# Antibody design against a HicB-family predicted nuclease

The target is a predicted nuclease of the RNase H fold, HicB family, from Planctomicrobium piriforme, possibly just one domain of it.

Target sequence: MKIGETCRGGFSNTDSDRQKRYGIMARKKHTFQVLVEQDEEGWYVAECPALKGCYTQGKTYEEVMDNIRDVIELCLEELRASGQSVPTQPEIISVRRVEVVI

Starting antibody Fv, numbered sequentially along each chain: VH: EVKLVESGGGLVKPGGSLKLSCAASGFTIKKNLLSWVRQTADKRLEWVASINNKGKIKYSGSVKGRFTISRDIARNILYLQMSSLRSEDTAMYYCARGRGNGGLFKHWGQGTLVTVSS VL: DVVVTQTPLSLPVSLGDQASISCRSSEVSSGFLGISFLEWYLQKPGQSPKLLIYKVSDREPGVPDRFSGSGSGTDFTLKISRVEAEDLGVYYCFDGFRRSLKFGGGTKLEIK

Folding the sequences together gives this model.
């Protein structure tokens, strides 16, 4: 996102954010795996691979995590509106570094 | 159905002011990234300003200090207050919605024409 | 300052031809995730712009599969495998990475 702050839809950081979680939506908690990287200029890029089009950027780690939460919520709203179910996610067991010599 | 309808364009003299409105229906503007994008007569597109779900605002360098983006959440309307208008601000002004899952300008209105001329 | 350059400015074609439009952005995307915030828009005559492709190659719902996007780094391409009359108009790329927020100058796809 070229506007590296919170550039996707979602909720403001007011009391309405709390209300959204408890009162507005169906009471089903969904947990998603998110991949986050920091680029060479210190910007963060995040992606939720389970959801199509679910990616964002931010100037700080806190910002990009806030942004990806907003994008996930909008992706789920789109799935519901189109009658699609929430995708099943494989569990990530580990992420490892492997050194090889060539 | 998602709709965006711009209004408030017109002819204005240099140095003047104009306020554009974008009435949104089919979604809640509070939850979305909203933008103004303009198109000049040579068909070039320029991002102008955006406001996100948390009320955080960004402006292009060409309009910063002269334009103010705002919204009326209760009426579901996005605004662009333009001041100190110049001839180079002459353009078709579009309201656009980003949804967070895909492109920044997913839904567009029909545009409203602003002409800045003596 | 980010510069987004489109070529060609005008692309005359016959119906059924393949068309290819280039976009170059001066800002480089370089990450392990390989995500570029590069988008393509079409503006048909008398209409507002319409999103076609986001994330370099992902088609918006309802966009025919004859449209394909590719590229990485600073160089990106939109291809139309078989141009139809409804494809005519002006194509814009848009780079939303970091501080960019820039459209390309546009490419007019028109009949020879």

Every structure and binding outcome here is a computed prediction, and none is measured.

## In and around CDR-H3

Heavy S50 has no steady contact, and heavy L104 rests on target M1. True or false: heavy S50V + L104T weakens predicted binding.

False; it barely shifts, and the starting design remains the current lead. The binder repositions, V50 finds no partner and T104 only grazes target Y55. The M1 contact seems dispensable.

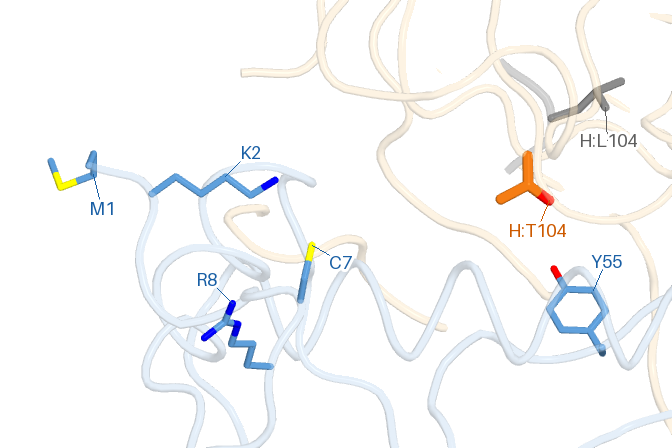
Heavy L104T near target M1 and Y55, with the old side chain gray, the new one orange and target residues blue. The close-ups each come from a single predicted structure, whose polar contacts are dashed; the text counts only contacts that most of the models share.

Heavy G102 makes a backbone hydrogen bond with target G53, and light G31 brushes target E37. Say whether heavy G102M + light G31N hurts or helps predicted binding.

It hurts. M102 lies against target Y55 and T56, and N31 against D39. The pose moves, breaking the G102 bond and one from heavy N101 to target E78, though heavy R99 gains a bond to G53. These exchanges do not clearly explain the decline.

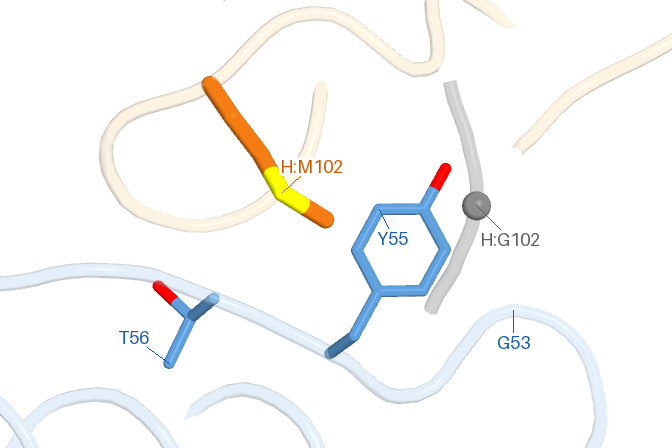
Heavy G102M with target G53, Y55 and T56, the old binder overlaid on the new pose.

## The light-chain loops and the target's strands

Heavy N53 hydrogen-bonds to target D70. Light R98 forms salt bridges with target D39 and E41, lies against E41 and W43, and makes a backbone hydrogen bond with Q57. Is the heavy N53M + light R98H variant predicted to bind more tightly than the current lead?

No, less tightly. M53 touches D70 without bonding. H98 keeps W43 and Q57 and hydrogen-bonds to D39, but the salt bridges vanish. Histidine is shorter and mostly neutral, which probably suits this acidic patch poorly, though either change could be responsible.

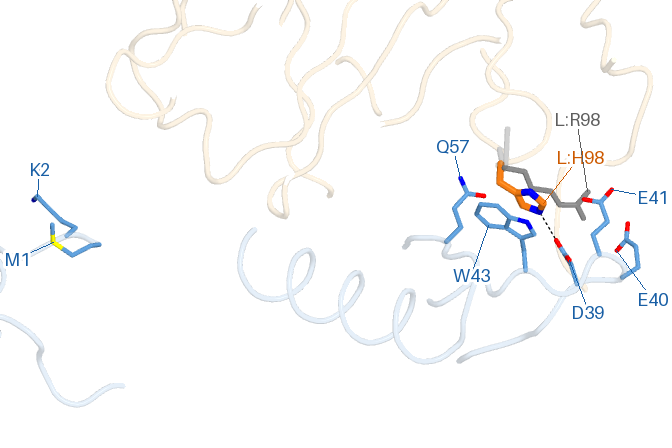
Light R98H with target D39, E41, W43 and Q57.

Light L33 nestles against target L35, E37 and V45, with a backbone hydrogen bond to E37, while light L101 has no steady contact. Is light L33I + L101T bad news for predicted binding?

It is neither good nor bad, so the lead stays. I33 keeps L35 and both interactions with E37, trading V45 for V36, and T101 stays clear. A similar hydrophobic side chain apparently does the same job.

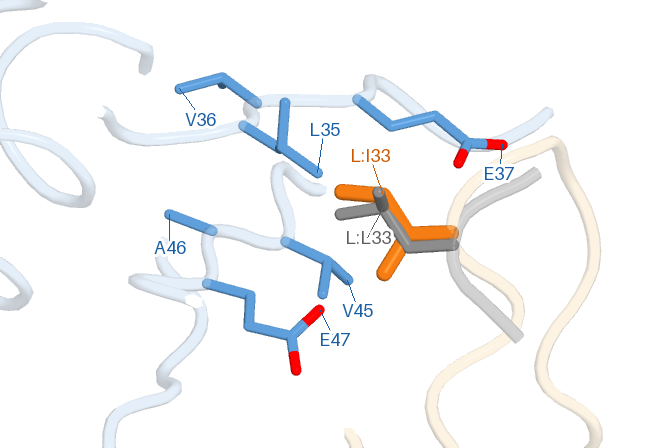
Light L33I with target L35, V36, E37 and V45.

Heavy N32 has no steady partner, while light F37 covers target V45, Y55, T56 and Q57. True or false: heavy N32H + light F37S makes a weaker binder in the model.

True, and far weaker. No reliable pose emerges, so new contacts cannot be read. Replacing a broad aromatic ring with a small polar serine is the likelier cause, although H32 cannot be cleared.

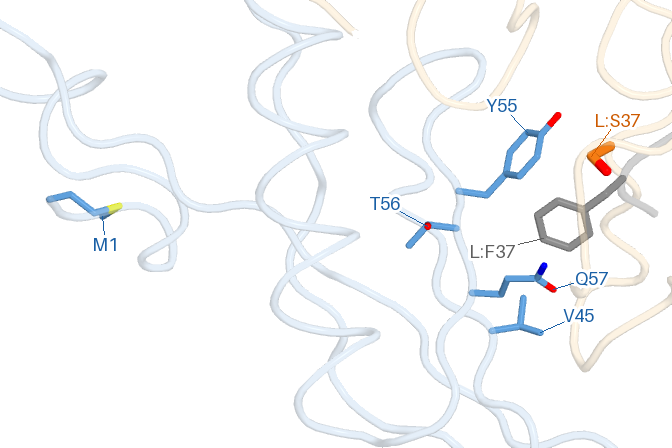
Light F37S with target V45, Y55, T56 and Q57.

Light I35 sits on target V45, E47 and Y55, and light L101 has no lasting contact. Say whether light I35T + L101F hurts or helps modelled binding.

Neither, and it is not kept. T35 loses its hold and F101 only skims target Q57. In the shifted pose, heavy K31, L33 and N52 reach helical target residues E77, L74 and D70 respectively, perhaps offsetting the loss.

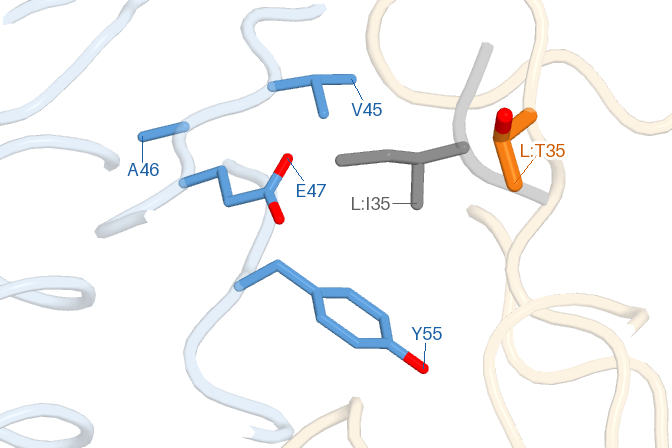
Light I35T with target V45, E47 and Y55.

Heavy G102 bonds to the backbone of target G53, and light R99 leans on target W43. Is the heavy G102L + light R99K variant expected to bind more tightly than the current lead?

No, about as tightly, so the lead stands. L102 trades its bond for packing on target Y55 and T56. K99 keeps W43 but lies near the like charge of target K59. Bulk at heavy 102 seems tolerable, so size alone is unlikely to explain the methionine result.

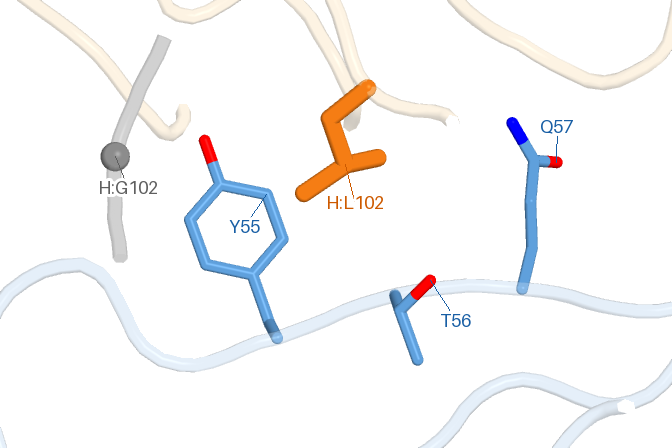
Heavy G102L with target Y55, T56 and Q57, the old binder overlaid on the new pose.

## The helical face and the acidic patch

Heavy N32 has no steady contact, while light R98 pairs with target D39 and E41 and also holds W43 and Q57. Is heavy N32Y + light R98K bad news for predicted binding?

No, it is good news, and this variant becomes the current lead. Y32 settles on helical target L74, and K98 preserves the arginine's interactions. Light F97 gains target V45 and Q57, while heavy R99 lets go of E78. Adding an aromatic contact on leucine while keeping the positive charge plausibly explains the gain, but neither change is tested alone.

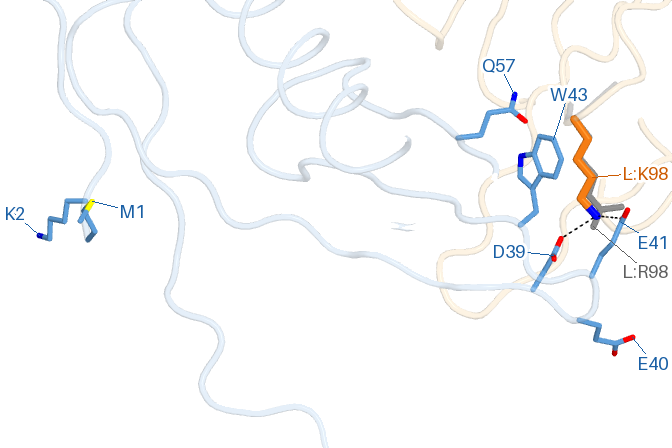
Light R98K with target D39, E41, W43 and Q57.

Heavy N53 hydrogen-bonds to target D70, and light I35 touches target V45, E47 and Y55. True or false: heavy N53H + light I35L weakens computed binding.

True, so both are dropped. H53 keeps the bond and L35 keeps the same partners, leaving the cause unclear. The pose does shift, and light L33 slips off target L35 and V45, which may matter.

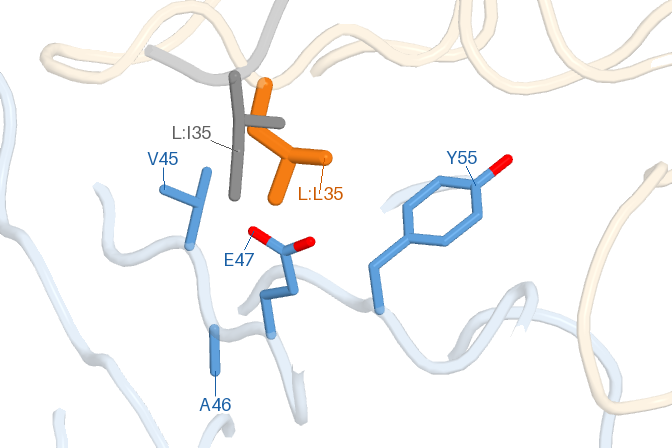
Light I35L with target V45, E47 and Y55.

Light L33 fits against target L35, E37 and V45, and light K98 bridges target D39 and E41. Say whether light L33W + K98V hurts or helps predicted binding.

It hurts badly. W33 retains only E37. V98 holds target W43 and Q57 but has no charge for the acids, and light R99 merely switches its salt bridge from E41 to D39. Poor fit and lost charge probably both contribute.

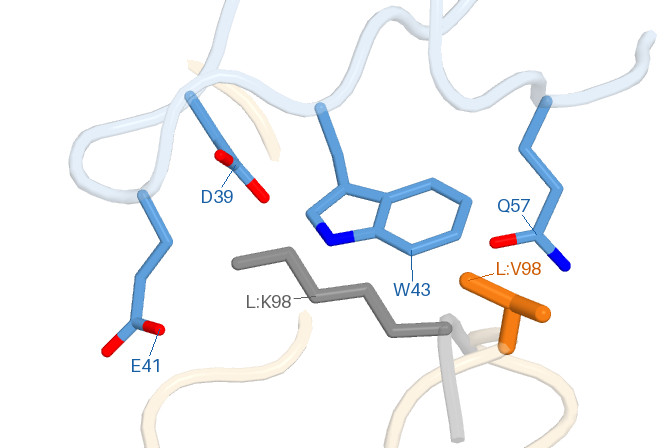
Light K98V with target D39, E41, W43 and Q57.

Light F32 makes a backbone hydrogen bond with target E37, and light K98 pairs with target D39 and E41. Is the light F32N + K98M variant predicted to bind more tightly than the current lead?

No, less tightly. N32 keeps the bond, and M98 touches target M1, W43 and Q57 but forms no salt bridges. Methionine has roughly lysine's reach without its charge, suggesting that charge matters here, although light L33 also loses target V45.

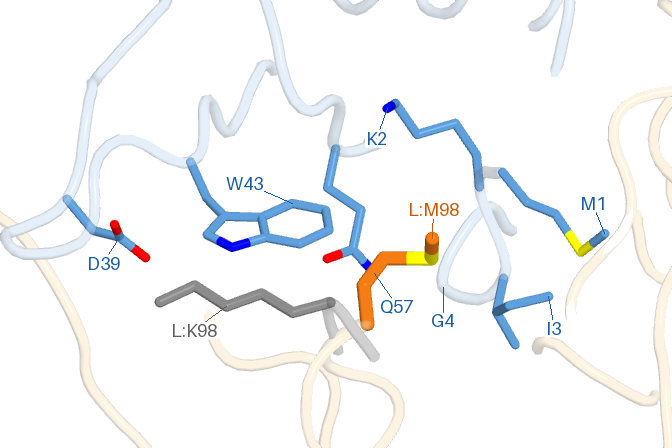
Light K98M with target M1, D39, W43 and Q57.

## CDR-L1 and the CDR3 loops

Heavy G102 now only brushes target Y55, and light F32 bonds to target E37 through the backbone. Is heavy G102I + light F32A bad news for modelled binding?

No, it is good news, and this variant takes over as the current lead. I102 has no steady contact, while A32 gives up the bond to tuck against target E37, Q38 and V45. Light L33 adds target A46, and heavy R99 bonds to target G53 and bridges E78. The small alanine may let CDR-L1 sit closer, though I102 could help by shaping CDR-H3.

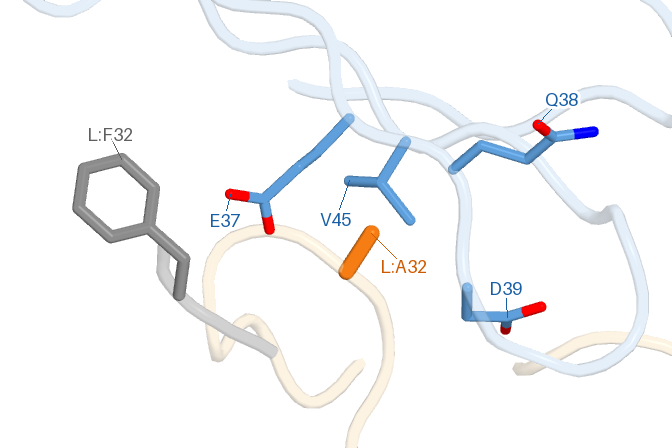
Light F32A with target E37, Q38 and V45, the old binder overlaid on the new pose.

Light L33 rests on target L35, E37, V45 and A46, while light F97 only skims target D39, V45 and Q57. True or false: light L33E + F97I weakens predicted binding.

True, by a wide margin. I97 gains packing on target V45, Y55, T56 and Q57, but E33 has no steady contact and light A32 loses its packing too. A carboxylate is probably unwelcome on a hydrophobic patch beside acidic E37.

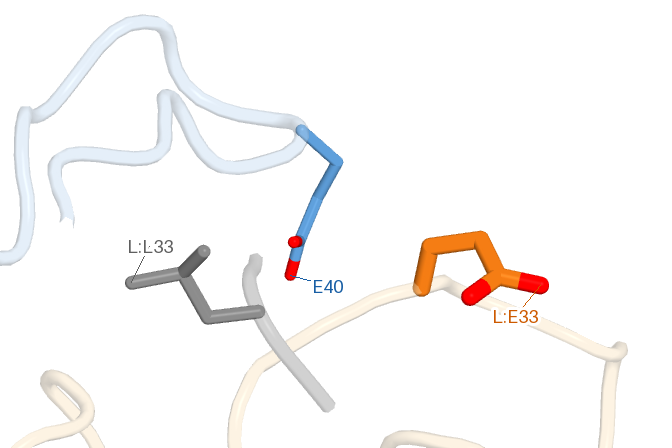
Light L33E with target E40, the old binder overlaid on the new pose.

With light L33 again on that patch and light F97 making only glancing contact, say whether light L33Q + F97G hurts or helps predicted binding.

It hurts greatly. Q33 just grazes target E37, G97 has no steady partner, and light A32 again comes away. Glutamine is neutral, so the shared problem is likely the loss of hydrophobic packing, although position 97 changes in both variants.

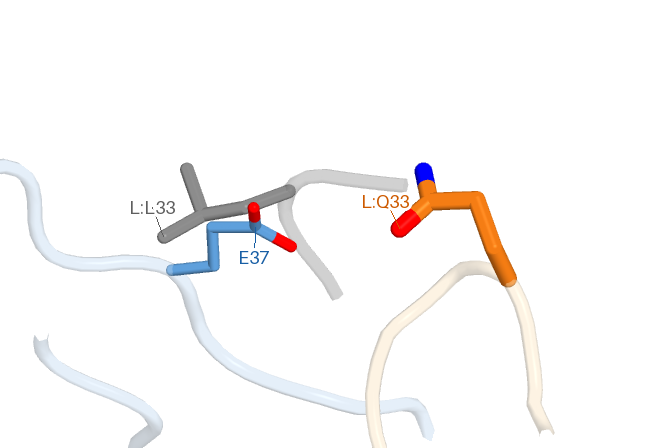
Light L33Q with target E37, the old binder overlaid on the new pose.

Heavy G100 lightly touches target T56 and V71, and light K98 bridges target D39 and E41 while resting on W43. Is the heavy G100R + light K98G variant expected to bind more tightly than the current lead?

No, far less tightly. R100 lies against target D70 and L74, G98 keeps only the backbone bond to target Q57, and light A32 trades its packing for a bond to E37. The decline fits the other losses of charge at light 98, though R100 may share the blame.

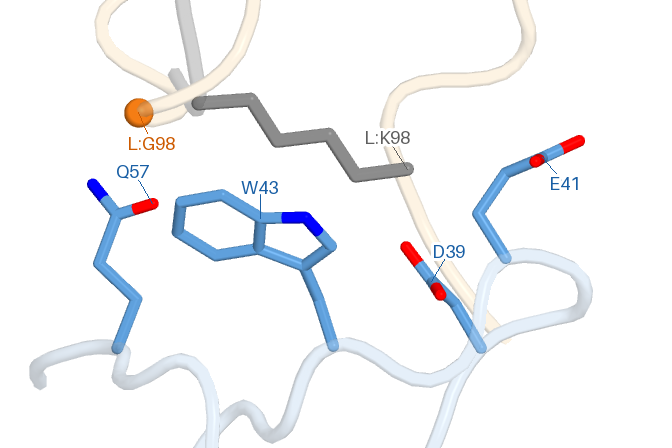
Light K98G with target D39, E41, W43 and Q57.

## What this target wants

The best design carries heavy N32Y + G102I and light F32A + R98K. It has a confidently modelled interface and is predicted to bind far better than the start.

Final sequence: VH: EVKLVESGGGLVKPGGSLKLSCAASGFTIKKYLLSWVRQTADKRLEWVASINNKGKIKYSGSVKGRFTISRDIARNILYLQMSSLRSEDTAMYYCARGRGNIGLFKHWGQGTLVTVSS VL: DVVVTQTPLSLPVSLGDQASISCRSSEVSSGALGISFLEWYLQKPGQSPKLLIYKVSDREPGVPDRFSGSGSGTDFTLKISRVEAEDLGVYYCFDGFKRSLKFGGGTKLEIK

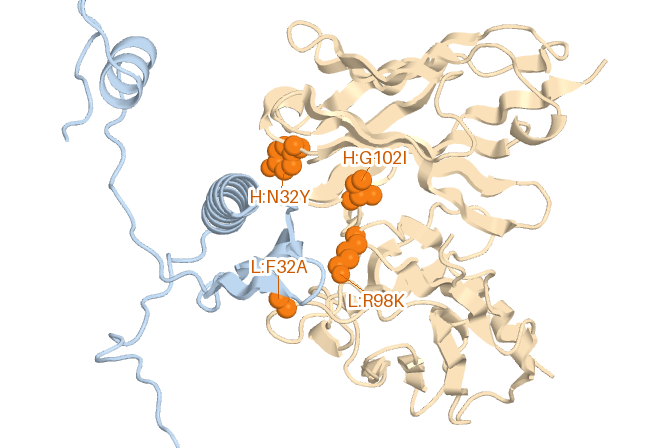
The final complex, with the target pale blue, the binder pale orange and side chains that differ from the start as orange spheres.

On the target's strands, the predictions favor leucine or isoleucine at light 33, an aromatic ring at light 37 and, tentatively, alanine at light 32. Light I35 also packs here but seems less essential. For target D39 and E41, they favor lysine or arginine at light 98, and light K55 meets target E47 with the same complementary charge.

Along the helices, they favor heavy Y32 on target L74 and N53 bonding to D70, with heavy K31, K54, K56 and R99 pairing with target E77, D70, E63 and E78 respectively. Heavy N101 adds hydrogen bonds to target Y55, T56 and Q57.

The predictions argue against polar or very bulky residues at light 33, uncharged ones at light 98 and a small polar one at light 37. Because the changes come in pairs, each of these preferences remains an inference.